# Substitutions in a nanobody against an FMN reductase-like protein

The target is an NADPH-dependent FMN reductase-like domain-containing protein from Bacteroidota.

Target sequence: MSEIYTIVSGTNRPGSNTEKVARHYQQVLKSKNITPNFISLEGWKYVDKTPEFVQLESDMLVPATKFIFICPEYNGSIPGVLKLMFDISDYKKVWWGKKALLTGVATGRGGNLRGLEHLTSILHYLRVVVHPNKLPISLVHNLMHGSGDFHDAGTVKAIEMQVEEFIQF

Starting nanobody, numbered sequentially along its chain: EVQLVESGGGLVQPGGSLTLSCAASGFDSSRNARAWYRQAPGKKRELVAGITASGYTYYMDSVKGRFTISRDNAKNSVYLQMNSLRAEDTAVYYCATLIKENGEFHIVWGQGTLVTVSS

Structure prediction before any mutation:
């Protein structure tokens, strides 16, 4: 069975470091001849199951076999918009039996440990198998150029290894 | 080039009816969700009605029972039938189409058509 990858950039804030990191994961997958679906929650302000969400769910969530979540930590947890996406989705069709890779994004030294564990708990409730290599990227603003390209070789290597492990997962 | 062109706006009395049309060109819209948004002066643009490729329809609460969205894939078009119009329905109405390219969704907007509901 072909694997279908969907990347979720899990913040609604424009110009976010989260989206820049998500775009890096997109490029890593493309370099391995995998063209993922990409969902940005930037500008997301809907609380209802709109036609836009229904189409996105049908085309990008339901067919996915593997998810990559790039997520900041807001107030000790995941962003409300990301939780809302889980809450309005058809959970059996979208989440059950899927696999997920998690990467946390933070400007602080402590990383995104609480947010990542909250997301893990949500995904486990939804019967998603979470890959054990959950990567917290601390001080992310110091690791990237303004363009969003990483200049820190250690981080690039960590992401490359994480993605390669997930492809085999 | 993907384009959306709205038509059918105008001045109408309260209680009246109007049909908006939106034609798509530069692509086959049959597999795309289509929607109508509106923006009244000083207000944010809001979703009025939508229809998915499979025919699922959505309406904002204030227009349920008064507005009907439909699509004609052979004409690459979407329509909004607006009945029992109220002053509060006065706005610029925008056609929108959700297009997937290279694994990403984008919203394509029309230029808008003005609907004025006034005595």
């Amino acid at each position: 069975m072909s694997e279908i990858y969907t990347i979720v950039s899990g913040t609604n804030r424009p110009g976010s470091n989260t989206e820049k990191v998500a775009r890096h994961y997109q490029q890593v997958l493309k370099s391995k001849n995998i063209t993922p679906n990409f969902i940005s929650l930037e500008g997301w302000k809907y609380v209802d199951k709109t036609p836009e969400f229904v189409q996105l769910e049908s085309d990008m969530l339901v067919p996915a076999t593997k998810f990559i979540f790039i997520c900041p930590e807001y107030n000790g947890s995941i962003p409300g918009v990301l939780k809302l996406m889980f809450d309005i989705s058809d959970y059996k069709k979208v989440w059950w039996g899927k696999k997920a890779l998690l990467t946390g994004v933070a400007t602080g030294r402590g990383g995104n440990l609480r947010g990542l564990e909250h997301l893990t708990s949500i995904l486990h409730y939804l019967r998603v198998v979470v890959h054990p290599n959950k990567l917290p990227i601390s001080l992310v603003h110091n690791l990237m150029h303004g363009s969003g390209d990483f200049h820190d070789a250690g981080t690039v290597k960590a992401i490359e290894m994480q993605v390669e492990e997930f492809i085999q997962f | 080039e993907v384009q959306l062109v709205e038509s059918g706006g105008g001045l109408v009395q309260p209680g009246g009816s109007l049909t908006l049309s939106c034609a798509a060109s530069g692509f086959d819209s049959s597999r795309n969700a289509r929607a109508w948004y509106r923006q009244a002066p000083g207000k944010k643009r809001e979703l009025v009605a939508g229809i998915t490729a499979s025919g699922y329809t959505y309406y904002m609460d204030s227009v349920k029972g008064r507005f009907t969205i439909s699509r004609d894939n052979a004409k690459n078009s979407v329509y909004l039938q607006m009945n029992s119009l109220r002053a509060e329905d006065t706005a610029v109405y925008y056609c929108a189409t959700l297009i997937k390219e290279n694994g990403e969704f984008h919203i394509v907007w029309g230029q808008g058509t003005l609907v004025t509901v006034s005595s």

All structures and outcomes here come from computation, and none has been measured in an experiment.

## T52->A

Q: Does T52->A, in CDR2, turn this nanobody into a better or a worse binder?

A: A far better binder, by prediction. Threonine lies against the target's P51 and V54, while the smaller alanine keeps P51. New contacts appear elsewhere: binder A33 meets target P51, binder L47 meets target Y46, and the backbone of binder L98 hydrogen-bonds to target Q55. Removing a branched side chain may let the surfaces settle together. This variant becomes the parent sequence.

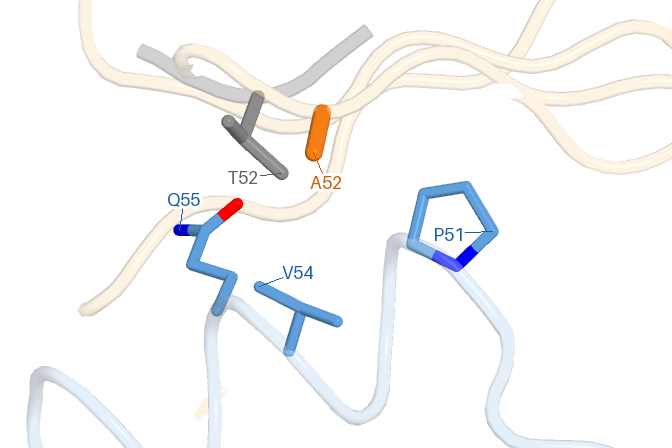
T52->A beside target P51, V54 and Q55, with the old side chain in gray, the new one in orange and target residues in blue. Dashes in these pictures mark polar contacts in a single prediction; some don't hold up in repeat predictions, and the text doesn't count them.

## A33->I

Q: Would A33->I, in CDR1, make the binder better?

A: Probably not; it looks far worse in the model. Like alanine, isoleucine touches target P51 and Q55 and hydrogen-bonds to Q55 through its backbone. However, binder A52 and Y56 lose P51, and target T50 trades binder L47 for binder Y58. The extra bulk seems to push neighboring residues out of place, so alanine stays.

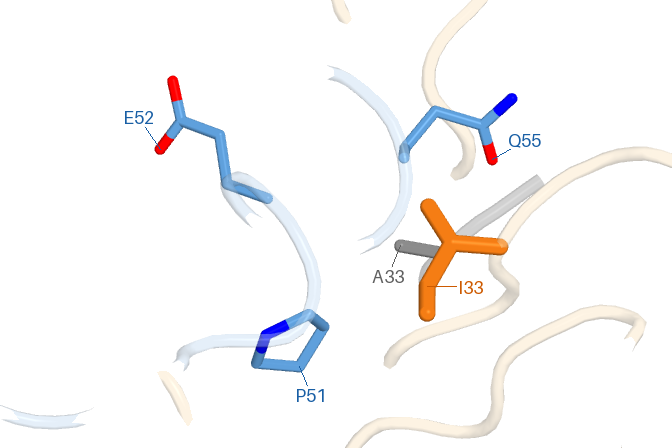
A33->I with target P51, E52 and Q55.

## F105->N

Q: What does F105->N, in CDR3, do to affinity for the target?

A: It reduces predicted affinity. Phenylalanine spreads across Q55, L56, D59 and M60 on a target helix. Asparagine reaches only M60, and the backbone hydrogen bond from binder L98 to target Q55 disappears. A small polar amide is probably a poor partner for the greasy side chains of L56 and M60. The substitution is dropped.

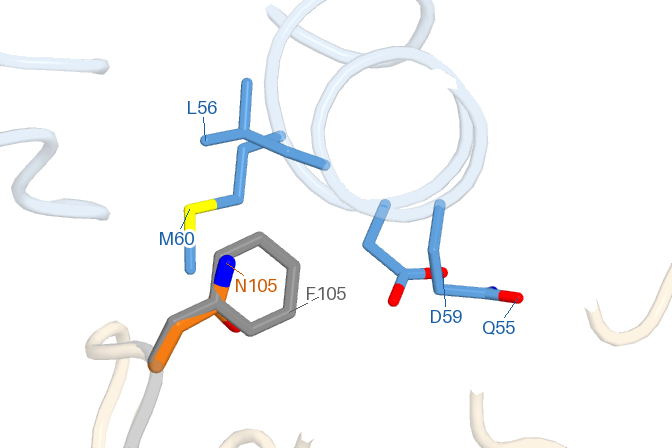
F105->N with target Q55, L56, D59 and M60.

## I107->D

Q: Does I107->D, in CDR3, reduce the binder's affinity for the target?

A: No, predicted affinity seems steady. Isoleucine has no lasting contact with the target. Aspartate forms a salt bridge with target K45, but also sits near the negative charge of target E52. Binder Y37 gains contacts with K45 and E52, while others go, including the hydrogen bond from binder E104 to target Q26. Gains and losses may cancel, and the parent sequence is unchanged.

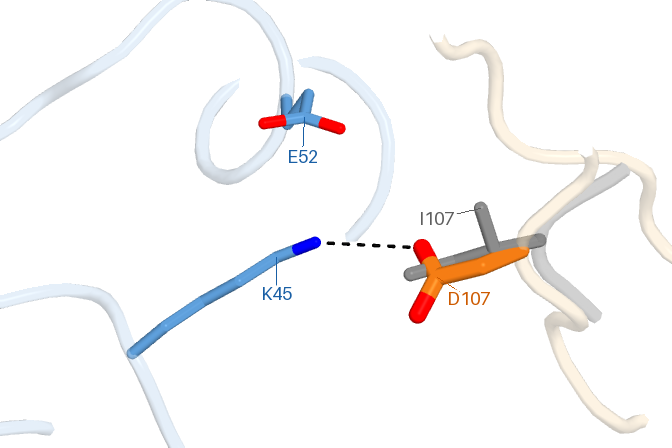
I107->D with target K45 and E52.

## N32->Q

Q: Is the binder better or worse with N32->Q, in CDR1?

A: Worse, according to the prediction. Glutamine carries the same amide as asparagine on a longer chain, and either residue only grazes target Q55. The contacts do not explain the decline. Asparagine is kept.

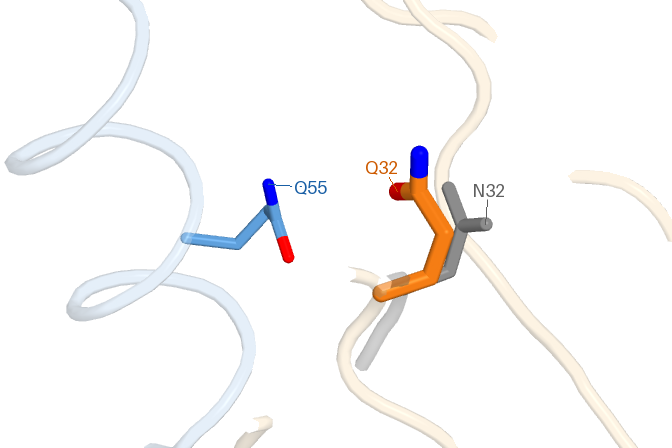
N32->Q with target Q55.

## E104->D

Q: Would E104->D, in CDR3, improve the binder?

A: Probably not; the modelled variant looks worse. Glutamate makes a salt bridge with target R23, hydrogen-bonds to target Q26 and rests against target F38. Aspartate preserves the polar interactions but, being a carbon shorter, loses F38. This suggests that length matters here as well as charge, and glutamate stays.

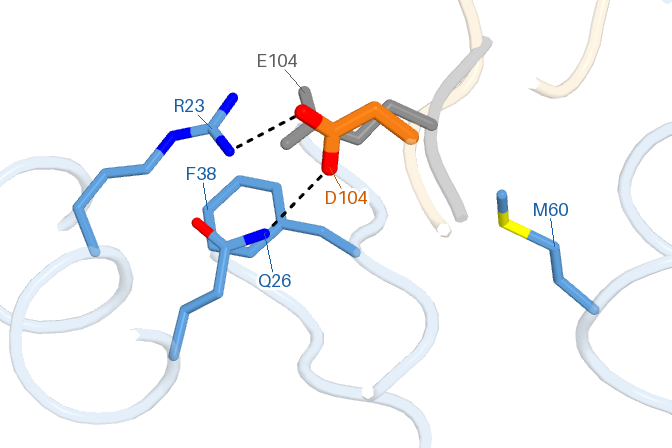
E104->D with target R23, Q26, F38 and M60.

## G50->M

Q: How does G50->M, in CDR2, affect affinity?

A: It sharply reduces expected affinity. Glycine, which has no side chain, just brushes target P51. With methionine, the nanobody cannot be placed reliably on the target, so there are no new contacts to interpret. A plausible reason is that a long side chain has no room here. The parent sequence keeps glycine.

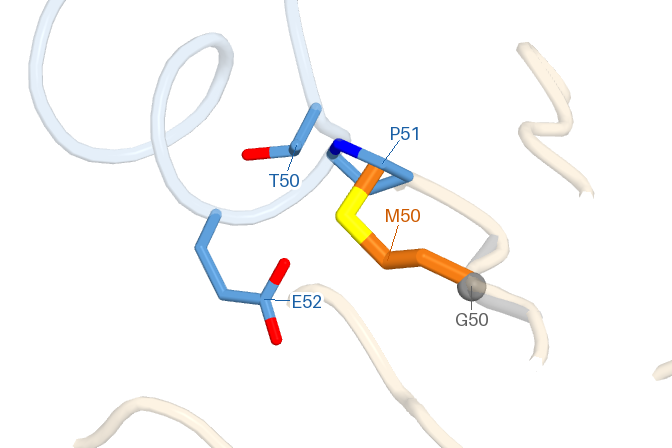
G50->M, laid onto the parent sequence's pose, with target T50, P51 and E52.

## E104->N

Q: Does E104->N weaken the binder's hold on the target?

A: Yes, predicted affinity falls steeply. The parent sequence's glutamate engages target R23, Q26 and F38, whereas the asparagine variant yields no trustworthy binding arrangement. Asparagine is about the size of aspartate but neutral, so its larger penalty points to the value of a negative charge facing R23. Glutamate is retained.

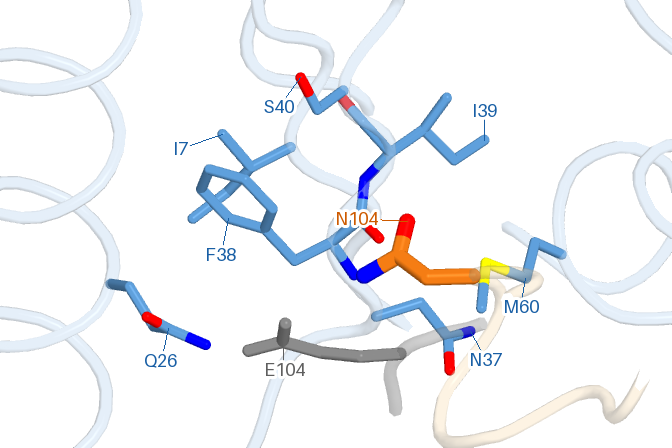
E104->N, laid onto the parent sequence's pose, with target residues including Q26, N37, F38 and M60.

## Y56->S

Q: Does Y56->S, in CDR2, give a better or a worse binder?

A: A worse binder, as computed. Tyrosine lies over target P51 and V54 and hydrogen-bonds to the backbone of target K49. Serine also has a hydroxyl, but appears too short to reach, and makes no consistent contact with the target. Tyrosine remains.

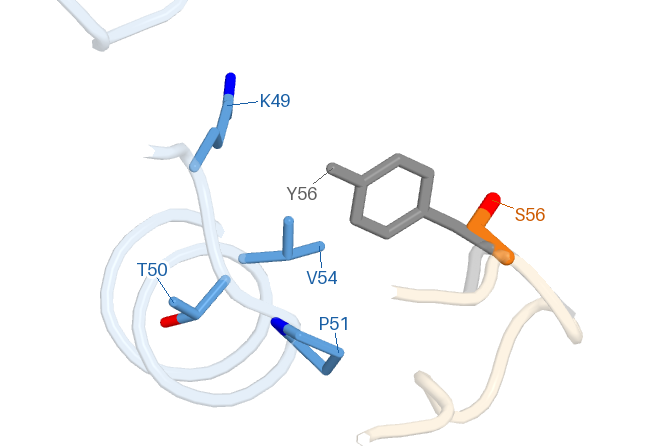
Y56->S with target K49, T50, P51 and V54.

## F105->L

Q: Would F105->L make the binder better?

A: Probably, yes; the prediction improves. Leucine gives up phenylalanine's contacts with the target's polar Q55 and D59 but holds on to the hydrophobic L56 and M60. Taken with the asparagine result, this suggests that a good nonpolar fit to L56 and M60 matters more than covering a wide area. Leucine joins A52 in the parent sequence.

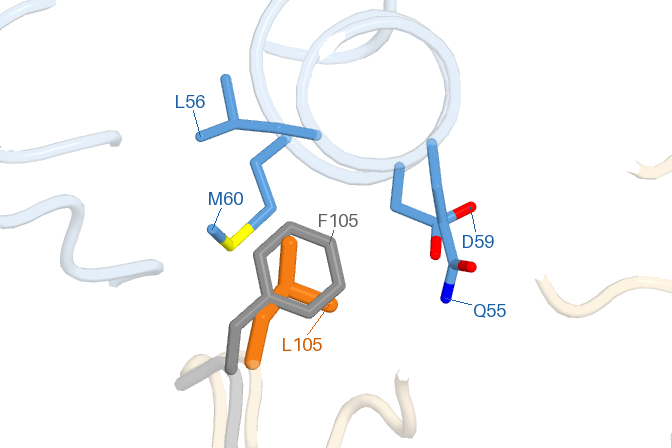
F105->L with target Q55, L56, D59 and M60.

## A52->T

Q: What does A52->T, which restores the starting residue, do to affinity now that L105 is in place?

A: It lowers predicted affinity. In this background, alanine and threonine both touch target P51 and V54. The difference shows at binder Y56, which loses its contacts with those same residues and its hydrogen bond to the backbone of target K49. Threonine again seems to hinder the fit of other residues, so alanine stays.

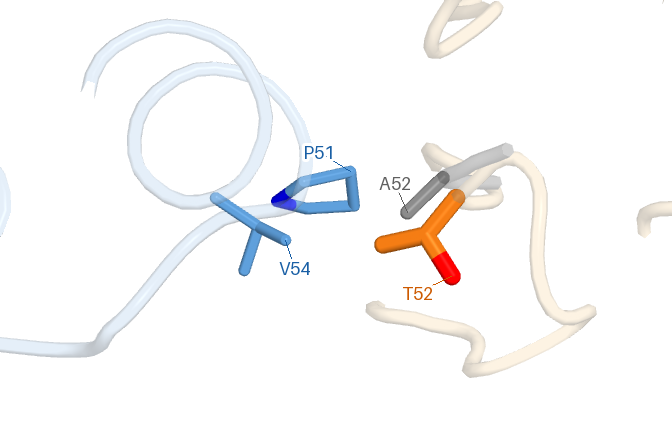
A52->T with target P51 and V54.

## E104->I

Q: Does E104->I reduce affinity for the target?

A: Yes, modelled affinity decreases greatly. Isoleucine only skims target R23 and F38, and has no polar group to replace glutamate's salt bridge with R23 or its hydrogen bond to target Q26. A hydrophobic side chain apparently cannot stand in for the acid. The variant is set aside.

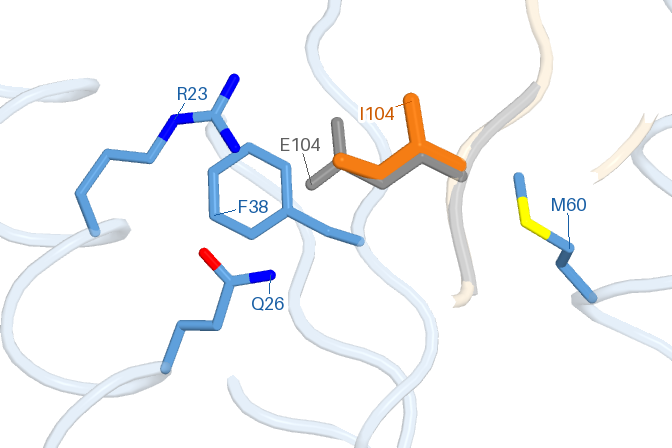
E104->I with target R23, Q26, F38 and M60.

## I107->K

Q: Does I107->K turn the nanobody into a better or a worse binder?

A: A better binder, the model predicts. Where isoleucine makes no stable contact, lysine forms a salt bridge with target E52, and binder A33 also comes to touch E52. Aspartate at this position brought a like charge close to that glutamate, so a long, positive side chain is plausibly the better match. K107 is carried forward with A52 and L105.

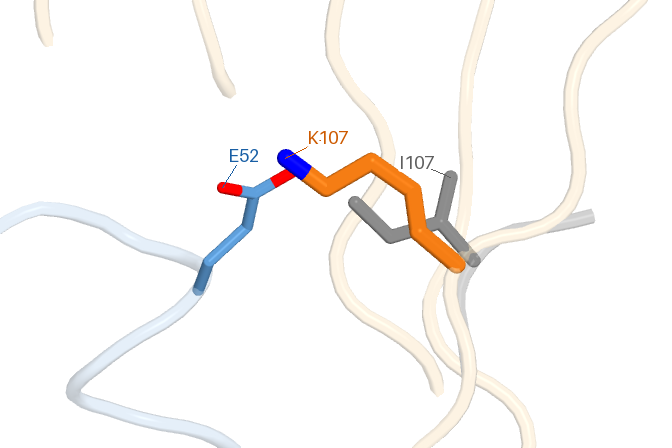
I107->K with target E52.

## Y56->K

Q: Would Y56->K improve the binder?

A: Probably not; predicted binding looks unchanged. Lysine makes only glancing contact with target P51, giving up tyrosine's contact with target V54 and its hydrogen bond to the target K49 backbone. Elsewhere, binder K100 gains target M60 and binder A52 loses V54. The contacts do not clearly explain why lysine is tolerated when serine is not. The parent sequence keeps tyrosine.

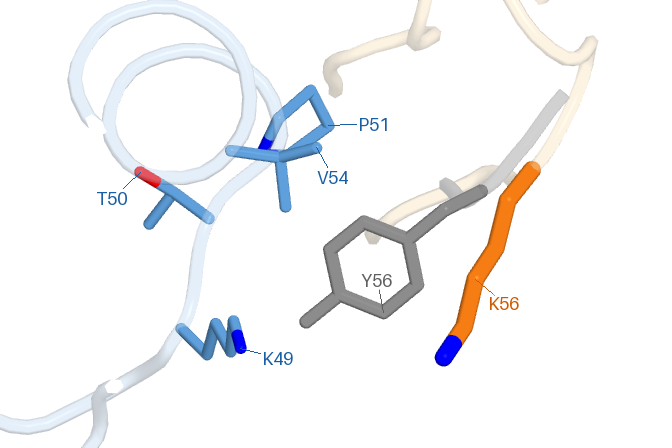
Y56->K with target K49, T50, P51 and V54.

## Y56->M

Q: What does Y56->M do to affinity for the target?

A: It leaves computed affinity about where it is. Methionine covers target P51 and V54 as tyrosine does, but lacks the hydrogen bond to the target K49 backbone. Again binder K100 picks up target M60 while binder A52 loses V54. Neither the ring nor its hydrogen bond appears essential, but with no gain, tyrosine stays.

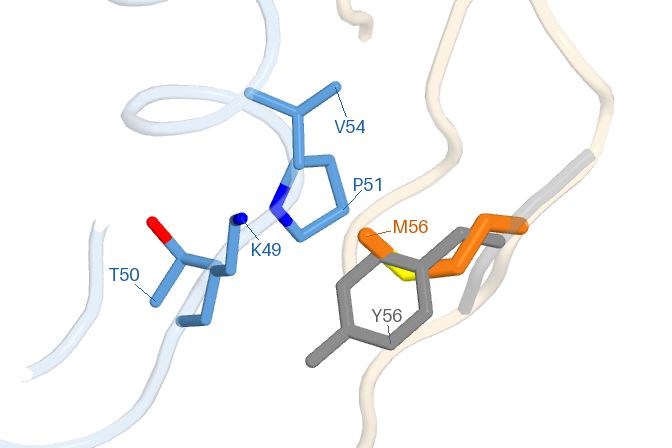
Y56->M with target K49, T50, P51 and V54.

## G103->W

Q: Does G103->W, in CDR3, lower the binder's affinity?

A: No, affinity seems steady in the prediction. Tryptophan preserves glycine's backbone-to-backbone hydrogen bond with target F38 and adds contacts with target T35, P36 and N37. Here too, binder K100 gains target M60 and binder A52 loses target V54. The position seems to work mainly through its backbone, with room for a side chain that adds little. Glycine is kept.

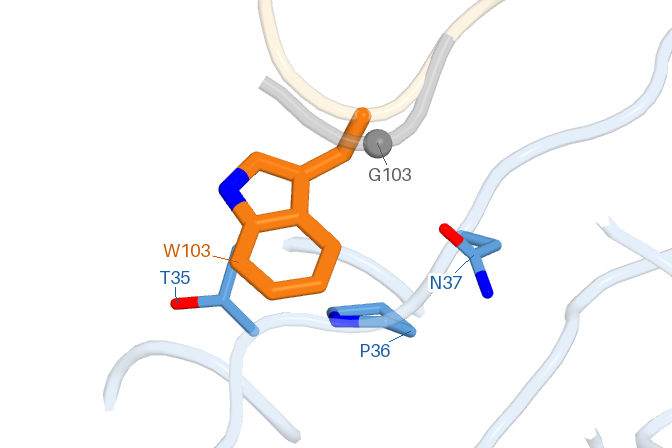
G103->W with target T35, P36 and N37.

## The resulting design: T52->A, F105->L and I107->K

The best design of the series carries T52->A, F105->L and I107->K. It is predicted to bind far better than the starting nanobody, and its interface is modelled with confidence.

Final sequence: EVQLVESGGGLVQPGGSLTLSCAASGFDSSRNARAWYRQAPGKKRELVAGIAASGYTYYMDSVKGRFTISRDNAKNSVYLQMNSLRAEDTAVYYCATLIKENGELHKVWGQGTLVTVSS

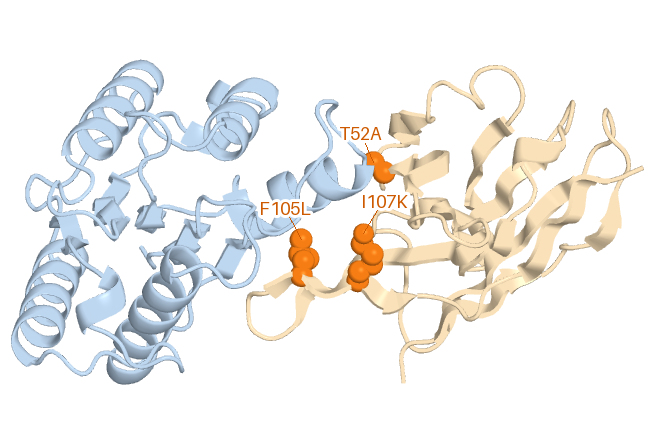
The whole final complex, with the target in pale blue, the binder in pale orange and the side chains that differ from the start as orange spheres.

## What this target wants from a binder

Around target P51, V54 and Q55, the predictions favor small binder residues: alanine at 33, glycine at 50 and alanine at 52. The larger residues tried there all fare worse, probably through crowding. Nearby, binder position 56 seems to need reach more than a particular chemistry, since tyrosine, methionine and lysine are comparable while serine falls behind.

In CDR3, the predictions favor glutamate at 104 to engage target R23, Q26 and F38, leucine at 105 against target L56 and M60, and lysine at 107 opposite target E52. Binder position 103 pairs with the backbone of target F38 as either glycine or tryptophan.

The changes to avoid, by these predictions, are adding bulk at binder positions 33, 50 or 52, lengthening N32 to glutamine, placing a small polar residue at 56 or 105, and shortening E104 or, worse still, removing its charge.